User: The target is exodeoxyribonuclease III from Percomorphaceae, and the binder is a nanobody. Both chains are numbered sequentially as shown. Structures and outcomes here are computed by a structural model rather than measured, so treat every effect as likely but unverified.
Target sequence: MSDNKTIVFFDLETTGLDTDVCDIIQLSAVCGERVFDVYTLPHCALTESAKKVTGFTVSEQGLFLRGVPVATTPLIEALSSFLAFLRTFRQPVLLAAHNAKRFDAPVLNRVLQQCSLRQEFQQVVSGFVDTFLLSKNLFRLTSYSQENMVRRFLGKTYSAHNALEDARMLQELFKKWRPNTWNVSRCTFRTNLMFF
Starting nanobody, the first reference: QVQLVESGGGLVQAGGSLRLSCAASGFTSGILSMRWYRQAPGKEREWVAAIIFNNGRTYYADSVKGRFTISRDNAKNTVYLQMNSLKPEDTAVYYCNVASQRIYWSQVDYWGQGTQVTVSA

In silico complex, binder last:
Amino acid sequence: MSDNKTIVFFDLETTGLDTDVCDIIQLSAVCGERVFDVYTLPHCALTESAKKVTGFTVSEQGLFLRGVPVATTPLIEALSSFLAFLRTFRQPVLLAAHNAKRFDAPVLNRVLQQCSLRQEFQQVVSGFVDTFLLSKNLFRLTSYSQENMVRRFLGKTYSAHNALEDARMLQELFKKWRPNTWNVSRCTFRTNLMFF
Amino acid sequence: QVQLVESGGGLVQAGGSLRLSCAASGFTSGILSMRWYRQAPGKEREWVAAIIFNNGRTYYADSVKGRFTISRDNAKNTVYLQMNSLKPEDTAVYYCNVASQRIYWSQVDYWGQGTQVTVSA
């Protein structure tokens, strides 16, 4: 079956899990060997759980990862660059992330709207693929966490939350799963809907 | 082709000084930051100092604050680590690390091969 849509895998690291208020700290995306990876300076404090899981801290001195300073890009510039990256692929583009419907899509939609970039985004990206839902439709597992699935399907252990590594591993899972067009379409939701 | 060349290591007595250099070449896009790490025998690699290129801010690990200074030469894509008041515990191989902007704001790390610093009591 011909499926001409490009799937780009992405992940966000954020200050917390509340999609209404959290700030993006890292936005990463992969498609094949092509990579996008950018850090942004959040305006709100990280939750204690986010600090523990990600290793990020924020102060007046900047953004730090496990105590090491990280260069950051202003959010609007990071998002504009992300859109430019997506335009280099054959369109339409689908963005895939684990638990995208409940987390990554709502966060991204909010920050794109706050930066007045949502219309431009919708011209490039037609929908999101939620790989958590995809995995539940394909398999019967005791855990559908990305960490567990990387261990089960790829035989790998990875310990640090890093958006680039998470996006790379998600692409490898997808390649291993080899879902057909029907599998993917059932877990795809369009960007032009307002239920974010 | 990306290359990082560290130099300036050597043997020095405690209380002495050394200046390390890291020359970066082959970057087709801008450098975001340059960092120094060190690794002593039998220990894990640890971060020492960093300079962020877009704002010029410098940062230091607590163990070296007030003794080490990181600086850059924009004309040569070269970063220096001035190490003063050296102690035997500063003995390590010192590595340069560069984070570089690629085509699309991605950050990719590159590492040098290291230069030995030995501080005798």
């Amino acid at each position: 079956m011909s499926d001409n849509k490009t799937i780009v895998f992405f992940d966000l690291e954020t200050t917390g899990l509340d999609t209404d208020v959290c700030d993006i700290i890292q936005l990463s995306a992969v498609c094949g060997e092509r990579v996008f990876d950018v850090y942004t300076l959040p305006h709100c404090a990280l939750t204690e759980s986010a600090k523990k899981v990600t290793g990020f801290t924020v102060s007046e001195q900047g953004l730090f990862l496990r105590g090491v300073p990280v260069a950051t890009t202003p959010l609007i510039e990071a998002l504009s660059s992300f859109l430019a990256f997506l335009r280099t692929f054959r369109q339409p583009v689908l963005l895939a992330a684990h638990n995208a419907k409940r987390f990554d899509a709502p966060v991204l939609n909010r920050v794109l709207q706050q930066c007045s970039l949502r219309q431009e985004f919708q011209q490039v990206v037609s929908g999101f693929v939620d790989t958590f839902l995809l995995s539940k439709n394909l398999f019967r597992l005791t855990s559908y966490s990305q960490e567990n699935m990387v261990r089960r399907f790829l035989g790998k252990t990875y310990s640090a939350h890093n958006a680039l590594e998470d996006a790379r591993m998600l692409q490898e899972l997808f390649k291993k799963w080899r879902p057909n067009t029907w599998n993917v379409s059932r877990c795809t939701f369009r960007t032009n809907l307002m239920f974010f | 082709q990306v290359q990082l060349v560290e130099s300036g290591g050597g043997l020095v007595q405690a209380g002495g000084s050394l200046r390390l250099s890291c020359a970066a070449s082959g970057f087709t896009s801008g450098i975001l930051s340059m960092r120094w790490y060190r690794q002593a025998p039998g220990k894990e690699r640890e971060w020492v100092a960093a300079i962020i290129f877009n704002n010029g801010r410098t940062y230091y690990a607590d163990s070296v604050k007030g003794r080490f200074t990181i600086s850059r030469d924009n004309a040569k894509n070269t970063v220096y680590l001035q190490m003063n008041s050296l102690k035997p515990e500063d003995t390590a191989v010192y590595y340069c690390n560069v984070a570089s902007q690629r085509i699309y704001w991605s950050q990719v790390d590159y590492w040098g091969q290291g230069t030995q610093v030995t501080v005798s009591a």
The first candidate carries N55E in CDR2 and Q107T in CDR3. What do the original residues do, and how does it fare?

Advisor: Asn55 has no lasting contact with the target. Gln107 pairs backbone to backbone with the target's Asp37 and rests against its Tyr39. With both mutations, the candidate is inferior to the reference by the score. Glu55 still touches nothing, and Thr107 only grazes Asp37. A likely reason is that threonine, being shorter, gives up the contact with Tyr39, though the part played by N55E can't be separated out. The starting design remains the reference.

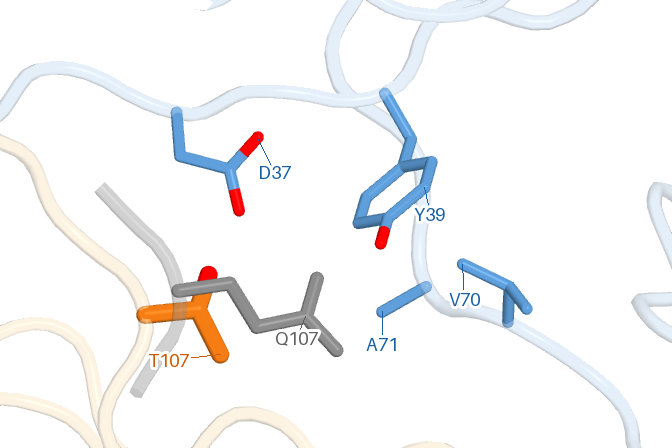
Close-up of Q107T, with the old side chain in gray, the new one in orange and the target's Asp37, Tyr39, Val70 and Ala71 in blue. Only one of the repeated predictions is pictured each time, with dashes for its possible hydrogen bonds; the text counts only contacts that most of the models share.

User: Suppose Q107T is paired with G56R instead, so that Asn55 stays. What changes?

Advisor: Gly56, also in CDR2, has no lasting contact in the reference, and Gln107 has the contacts just described. This candidate is superior by the score, so G56R and Q107T are both carried forward. Arg56 reaches nothing on the target. Thr107 keeps the backbone pairing with Asp37 and adds a hydrogen bond from its side chain to that residue's backbone. Nearby, the binder's Arg57 now bonds to the side chain of Gln61 rather than its backbone, while Arg35 loses its contact with Val68. Threonine's small polar side chain seems able to serve beside Asp37, but since Q107T also appears in the previous candidate, the result depends on its company. The contacts don't show how Arg56 might help.

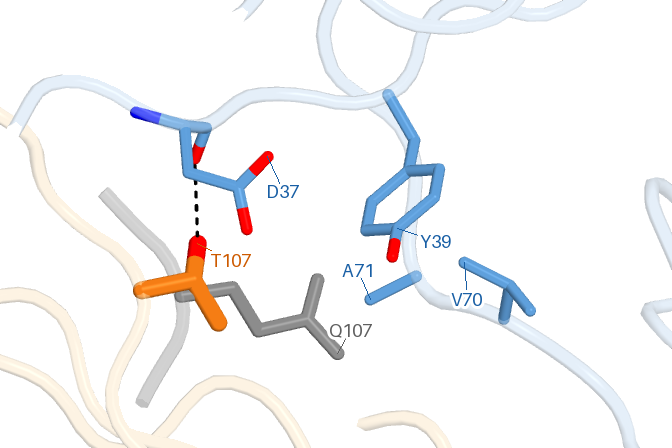
Close-up of Q107T, with the target's Asp37, Tyr39, Val70 and Ala71.

User: Next come N54D in CDR2 and S106R in CDR3. What is at stake there?

Advisor: Asn54 uses its side chain to hydrogen-bond to the backbone of the target's Thr72. Ser106 does the same to the backbone of Val35, and also lies against that residue. Measured against the new reference, the candidate is far inferior. The model no longer settles on a binding position, so no new contacts can be read with any trust. One plausible cause is that a long, charged arginine fits poorly where a small serine sat against Val35. N54D may share the blame.

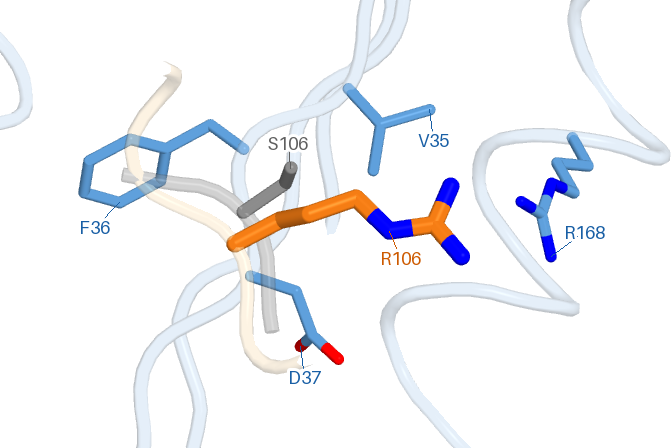
Close-up of S106R, with the target's Val35, Phe36, Asp37 and Arg168.

User: What about a large aromatic residue at the same CDR3 position, S106W, together with A50V in CDR2?

Advisor: Ala50 makes only slight contact with the target's Pro69, while Ser106 holds the bond and contact at Val35. By the score, this candidate too falls far below the reference, and again its placement on the target is uncertain. Tryptophan is much bulkier than serine, so crowding near Val35 is a reasonable suspicion. Valine is also larger than alanine, however, and the two effects can't be told apart here.

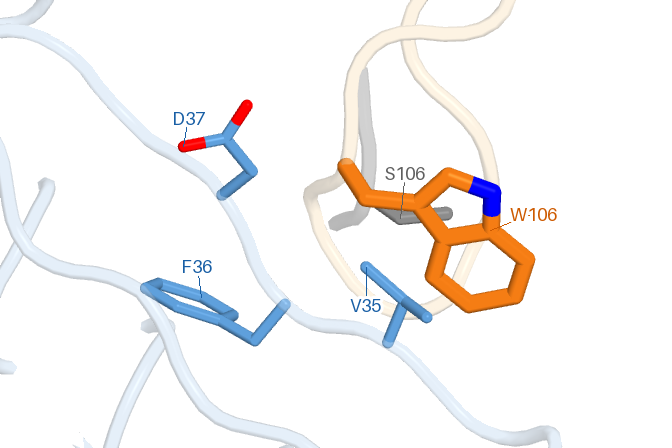
Close-up of S106W, with the target's Val35, Phe36 and Asp37.

User: Then a smaller replacement, S106V, alongside N54Q. Does either keep its predecessor's contacts?

Advisor: In the reference, Asn54 bonds to the backbone of Thr72, and Ser106 bonds to and rests against Val35. The candidate is inferior by the score, though the model still places it with confidence. Gln54 hardly meets Thr72. Val106 stays against Val35 but loses the hydrogen bond, as expected of a side chain with no polar group. Around them, Trp105 gains a backbone pairing with Asp37 and a contact with Phe85 but gives up its bond to Ser81, and Tyr104 leaves Thr88. The gains evidently don't make up for the losses.

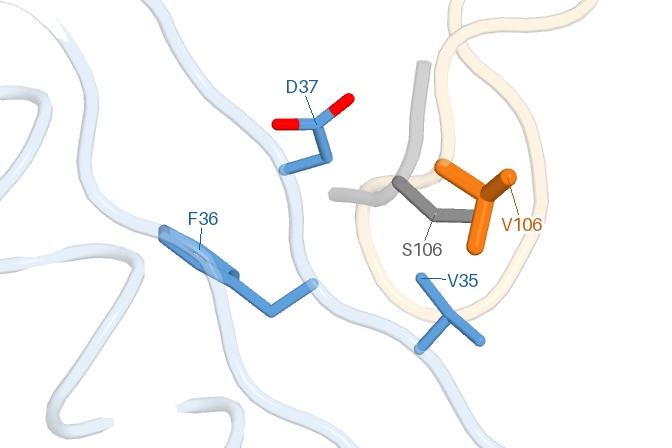
Close-up of S106V, with the target's Val35, Phe36 and Asp37.

User: Now two CDR2 mutations, I52L and Y59F. Both look conservative. What do the originals touch?

Advisor: Ile52 sits against the target's Pro69 and Ala71. Tyr59 does more: its side chain bonds to the backbone of Gln61, and its ring rests against Gln61, Phe64 and Pro69. Despite the modest changes, the candidate is far inferior, with no trustworthy binding position. Phenylalanine keeps the aromatic ring but lacks the hydroxyl, so the lost bond to Gln61 is a likely factor. I52L changes at the same time, which leaves the cause open.

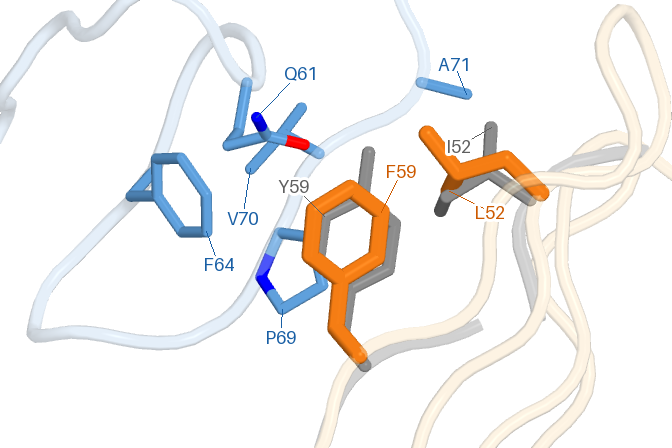
Close-up of Y59F and I52L, with the target's Gln61, Phe64, Pro69, Val70 and Ala71.

User: And a triple candidate with R57L, Y59I and S106P?

Advisor: Arg57 bonds to the side chain of Gln61 and lies against it. Tyr59 covers Gln61, Phe64 and Pro69, and Ser106 is anchored at Val35. The triple candidate ranks far below the reference, and the model can't say how it would bind. All three mutations remove side chains capable of hydrogen bonding, which probably weakens the predicted hold on Gln61 and Val35. Nothing here shows which loss matters most.

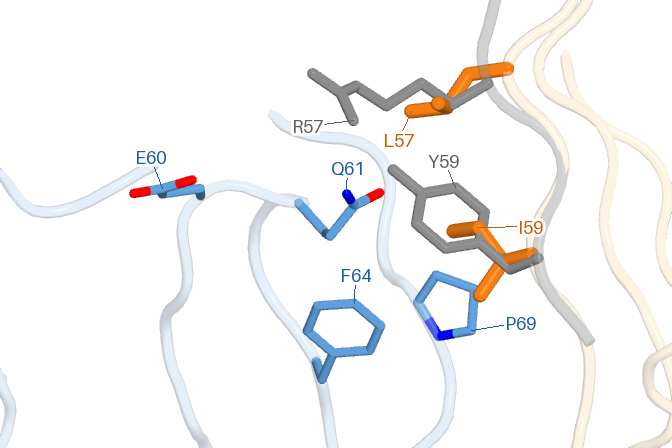
Close-up of Y59I and R57L, laid onto the earlier design's pose, with the target's Glu60, Gln61, Phe64 and Pro69.

User: How about R35D in CDR1 with Y104S in CDR3?

Advisor: Arg35 hydrogen-bonds through its side chain to the backbone of Pro69. Tyr104 rests against the target's Arg34, Phe85 and Thr88. With both replaced, the candidate is far inferior by the score and has no dependable position on the target. Serine is too small to cover what tyrosine covered, which may be part of the reason. Aspartate also swaps a long positive side chain for a short negative one, so either mutation could be responsible.

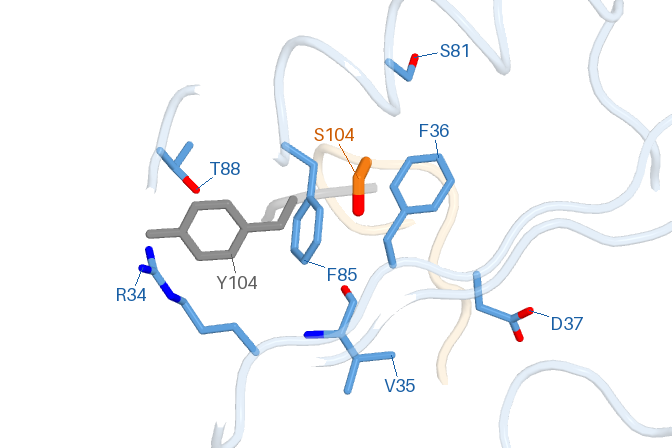
Close-up of Y104S, laid onto the earlier design's pose, with the target's Arg34, Val35, Phe36, Asp37, Ser81, Phe85 and Thr88.

User: Position 104 could stay aromatic: Y104W, this time with Y59F and S106P. What then?

Advisor: The three original residues span much of the interface: Tyr59 at Gln61, Phe64 and Pro69; Tyr104 at Arg34, Phe85 and Thr88; Ser106 at Val35. Once more the result is far inferior to the reference, without a credible binding position. Y59F and S106P both take away side-chain hydrogen bonds, a likely handicap whatever Trp104 does. Tryptophan at 104 therefore gets no separate verdict.

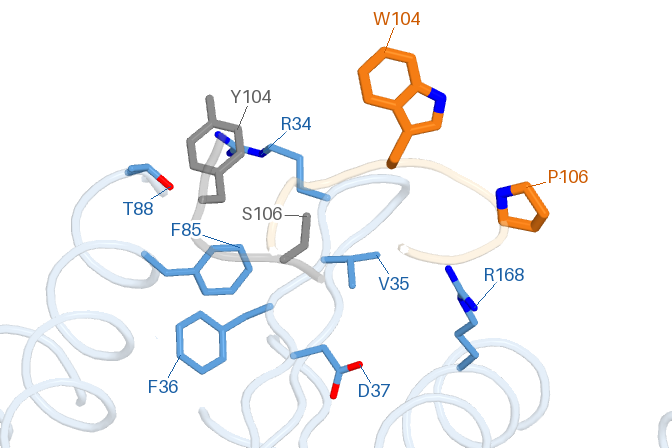
Close-up of Y104W and S106P, laid onto the earlier design's pose, with the target's Arg34, Val35, Phe36, Asp37, Phe85, Thr88 and Arg168.

User: Consider trimming side chains instead, with I52G, W105F and S106A. What do those residues hold?

Advisor: Ile52 covers Pro69 and Ala71. Trp105 lies against Phe36 and Ser81 and hydrogen-bonds to Ser81, while Ser106 bonds to the backbone of Val35 and rests on it. The trimmed candidate is far inferior, and its binding position can't be relied on. Each replacement is smaller than the original, so a general loss of contact is the simplest inference. The three contributions remain tangled.

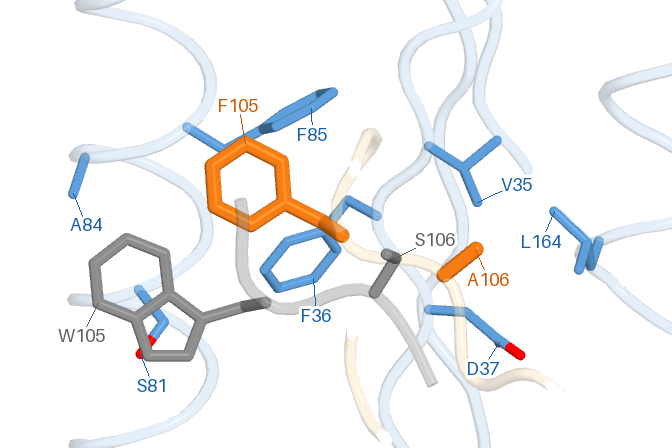
Close-up of W105F and S106A, laid onto the earlier design's pose, with the target's Val35, Phe36, Asp37, Ser81, Ala84, Phe85 and Leu164.

User: Leucine at three places, then: I52L, R57L and I103L. Ile103 is in CDR3. Does it touch anything?

Advisor: Not lastingly, in this reference. Ile52 contacts Pro69 and Ala71, and Arg57 bonds to and rests against Gln61. The candidate is inferior by the score, but the model does keep a confident position. Leu52 retains Ala71 and loses Pro69; Leu57 and Leu103 touch nothing. Elsewhere, Arg35 regains Val68 and Trp105 pairs with Asp37 through the backbone, while Tyr104 loses Thr88 and Trp105 its bond to Ser81. Leucine can't replace arginine's polar link to Gln61, a probable part of the cost. Since the position survives here, I52L or R57L need not be what unsettles the earlier candidates that carry them.

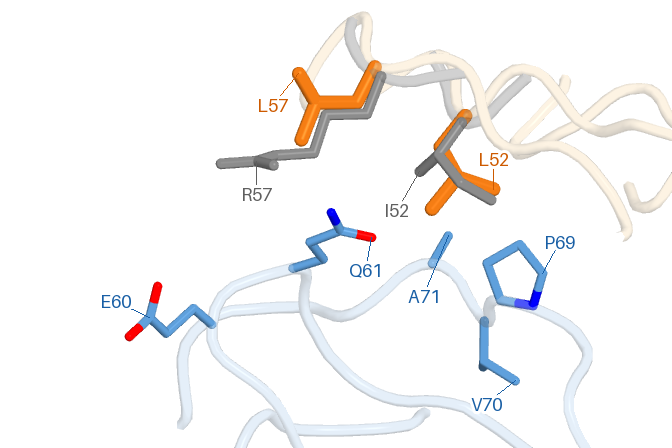
Close-up of I52L and R57L, with the target's Glu60, Gln61, Pro69, Val70 and Ala71.

User: S33A in CDR1, F53L in CDR2 and R102G in CDR3 come next. Are any of these at the interface?

Advisor: None of the three original residues has a lasting contact with the target. Even so, the candidate is superior to the reference by the score, and all three mutations are carried forward. The new residues don't touch the target either. Ser106 gains a contact with Phe36, and Trp105 loses its bond to Ser81. These small shifts don't explain the improvement, and an effect on the shape of the binder's own loops is only a possibility.

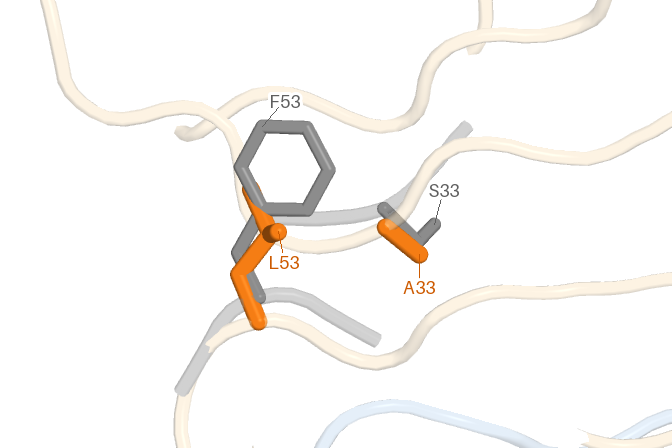
Close-up of S33A and F53L, with no target residue close enough to be drawn.

User: With those in place, what do N55T and Y59D do in CDR2?

Advisor: Asn55 now makes slight contact with Gln61, and Tyr59 still bonds to the backbone of Gln61 while resting against Gln61, Phe64 and Pro69. The candidate is far inferior to this reference, and the model loses confidence in where it sits. Aspartate is small and charged, a poor match for the surface of Phe64 and Pro69 that tyrosine's ring covers. That is the likelier problem, though N55T isn't tested apart from it.

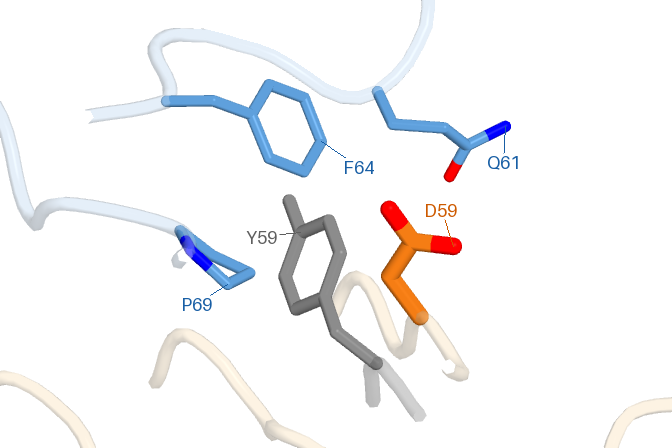
Close-up of Y59D, with the target's Gln61, Phe64 and Pro69.

User: Position 104 again: Y104V, with T28I in CDR1. What do the originals contribute?

Advisor: Thr28 touches nothing on the target. Tyr104 hydrogen-bonds to Arg34 and rests against Arg34 and Phe85. The candidate is far superior by the score, so T28I and Y104V join the reference. The binder also shifts on the target. Val104 pairs backbone to backbone with Val35 and lies against it; Leu32 meets Ala71; and Gln101 rests against Tyr39 and bonds to its backbone. In exchange, Trp105 leaves Ser81, Ser106 leaves Phe36, and Thr107 gives up its backbone pairing with Asp37. A compact hydrophobic valine plausibly suits Val35, but T28I came along too, so the credit isn't Val104's alone.

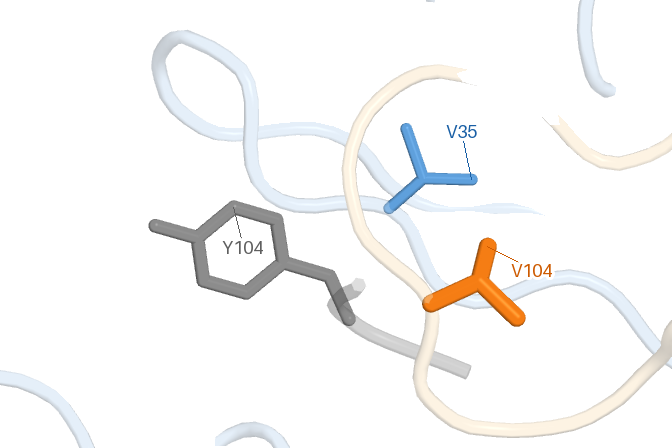
Close-up of Y104V, with the old binder laid onto the new pose and the target's Val35 drawn.

User: From that shifted position, what happens with N54S and I103G?

Advisor: Asn54 bonds to the backbone of Thr72, and Ile103, now in contact, sits against Phe36 and Phe85. The candidate is far inferior by the score. Ser54 only skims Thr72, Gly103 touches nothing, and the binder shifts again. Leu32 loses Ala71 and Gln101 loses Tyr39, while Trp105 picks up Phe36, Ala84 and a backbone pairing with Asp37. Glycine has no side chain to cover the two phenylalanines, which probably matters, though N54S may add to the damage.

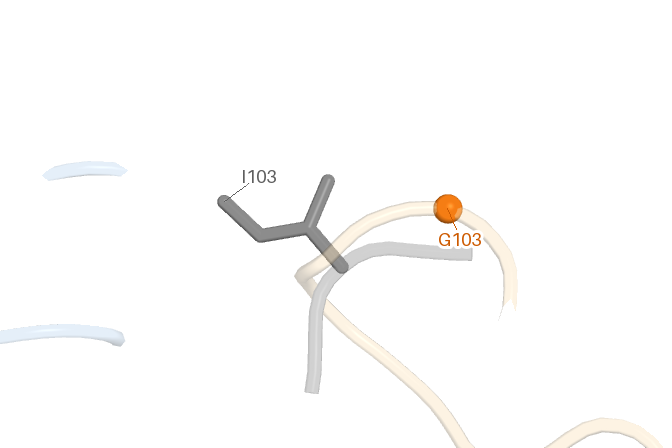
Close-up of I103G, with the old binder laid onto the new pose and no target residue close enough to be drawn.

User: Which design ends up best, and what does this target want from a binder?

Advisor: The best is the reference that holds G56R, Q107T, S33A, F53L, R102G, T28I and Y104V. It is far superior to the start by the score, and its predicted interface is confident.
Final nanobody: QVQLVESGGGLVQAGGSLRLSCAASGFISGILAMRWYRQAPGKEREWVAAIILNNRRTYYADSVKGRFTISRDNAKNTVYLQMNSLKPEDTAVYYCNVASQGIVWSTVDYWGQGTQVTVSA

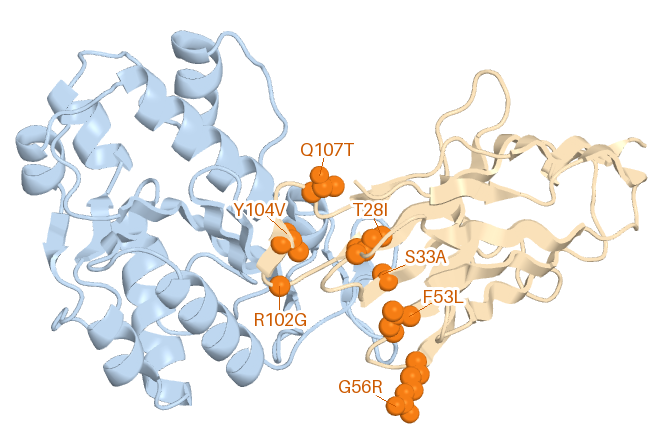
The whole final complex, with the target in pale blue, the binder in pale orange and the side chains that differ from the start as orange spheres.

The predictions favor a binder that covers two neighboring regions. On the target's loop from Val68 to Thr72, hydrophobic side chains do much of the work: Trp47 on Val68 and Pro69, Ile52 on Pro69 and Ala71, and Leu32 on Ala71, with small Ala50 beside Pro69. Polar side chains then reach the target's backbone: Arg35 at Pro69, Asn54 at Thr72, Arg57 at Glu60. Tyr59 appears to need both its ring and its hydroxyl, as phenylalanine, isoleucine and aspartate there all occur in far inferior candidates. Aspartate, glutamine and serine at 54 likewise occur only in losing ones. Each of these had company, so the pattern is suggestive rather than proven.

Along the strand from Arg34 to Tyr39, CDR3 needs backbone pairing as well as fitting side chains. Gly102 pairs with Asp37 and Val104 with Val35. Ile103 covers Phe36 and Phe85, and Gln101 supplies a polar reach to Tyr39. Position 106 favors a small polar residue: in the final design Ser106 bonds to Glu33, and its backbone bonds to Arg168. Arginine, tryptophan, valine, proline and alanine there all appear in losing candidates, again never alone.

What to avoid, then, is bulk or lost polarity at 106, a missing hydrophobic side chain at 103, and charge in place of the ring at 59. Positions without contacts still deserve attention, because some of the gains came with mutations that never touch the target.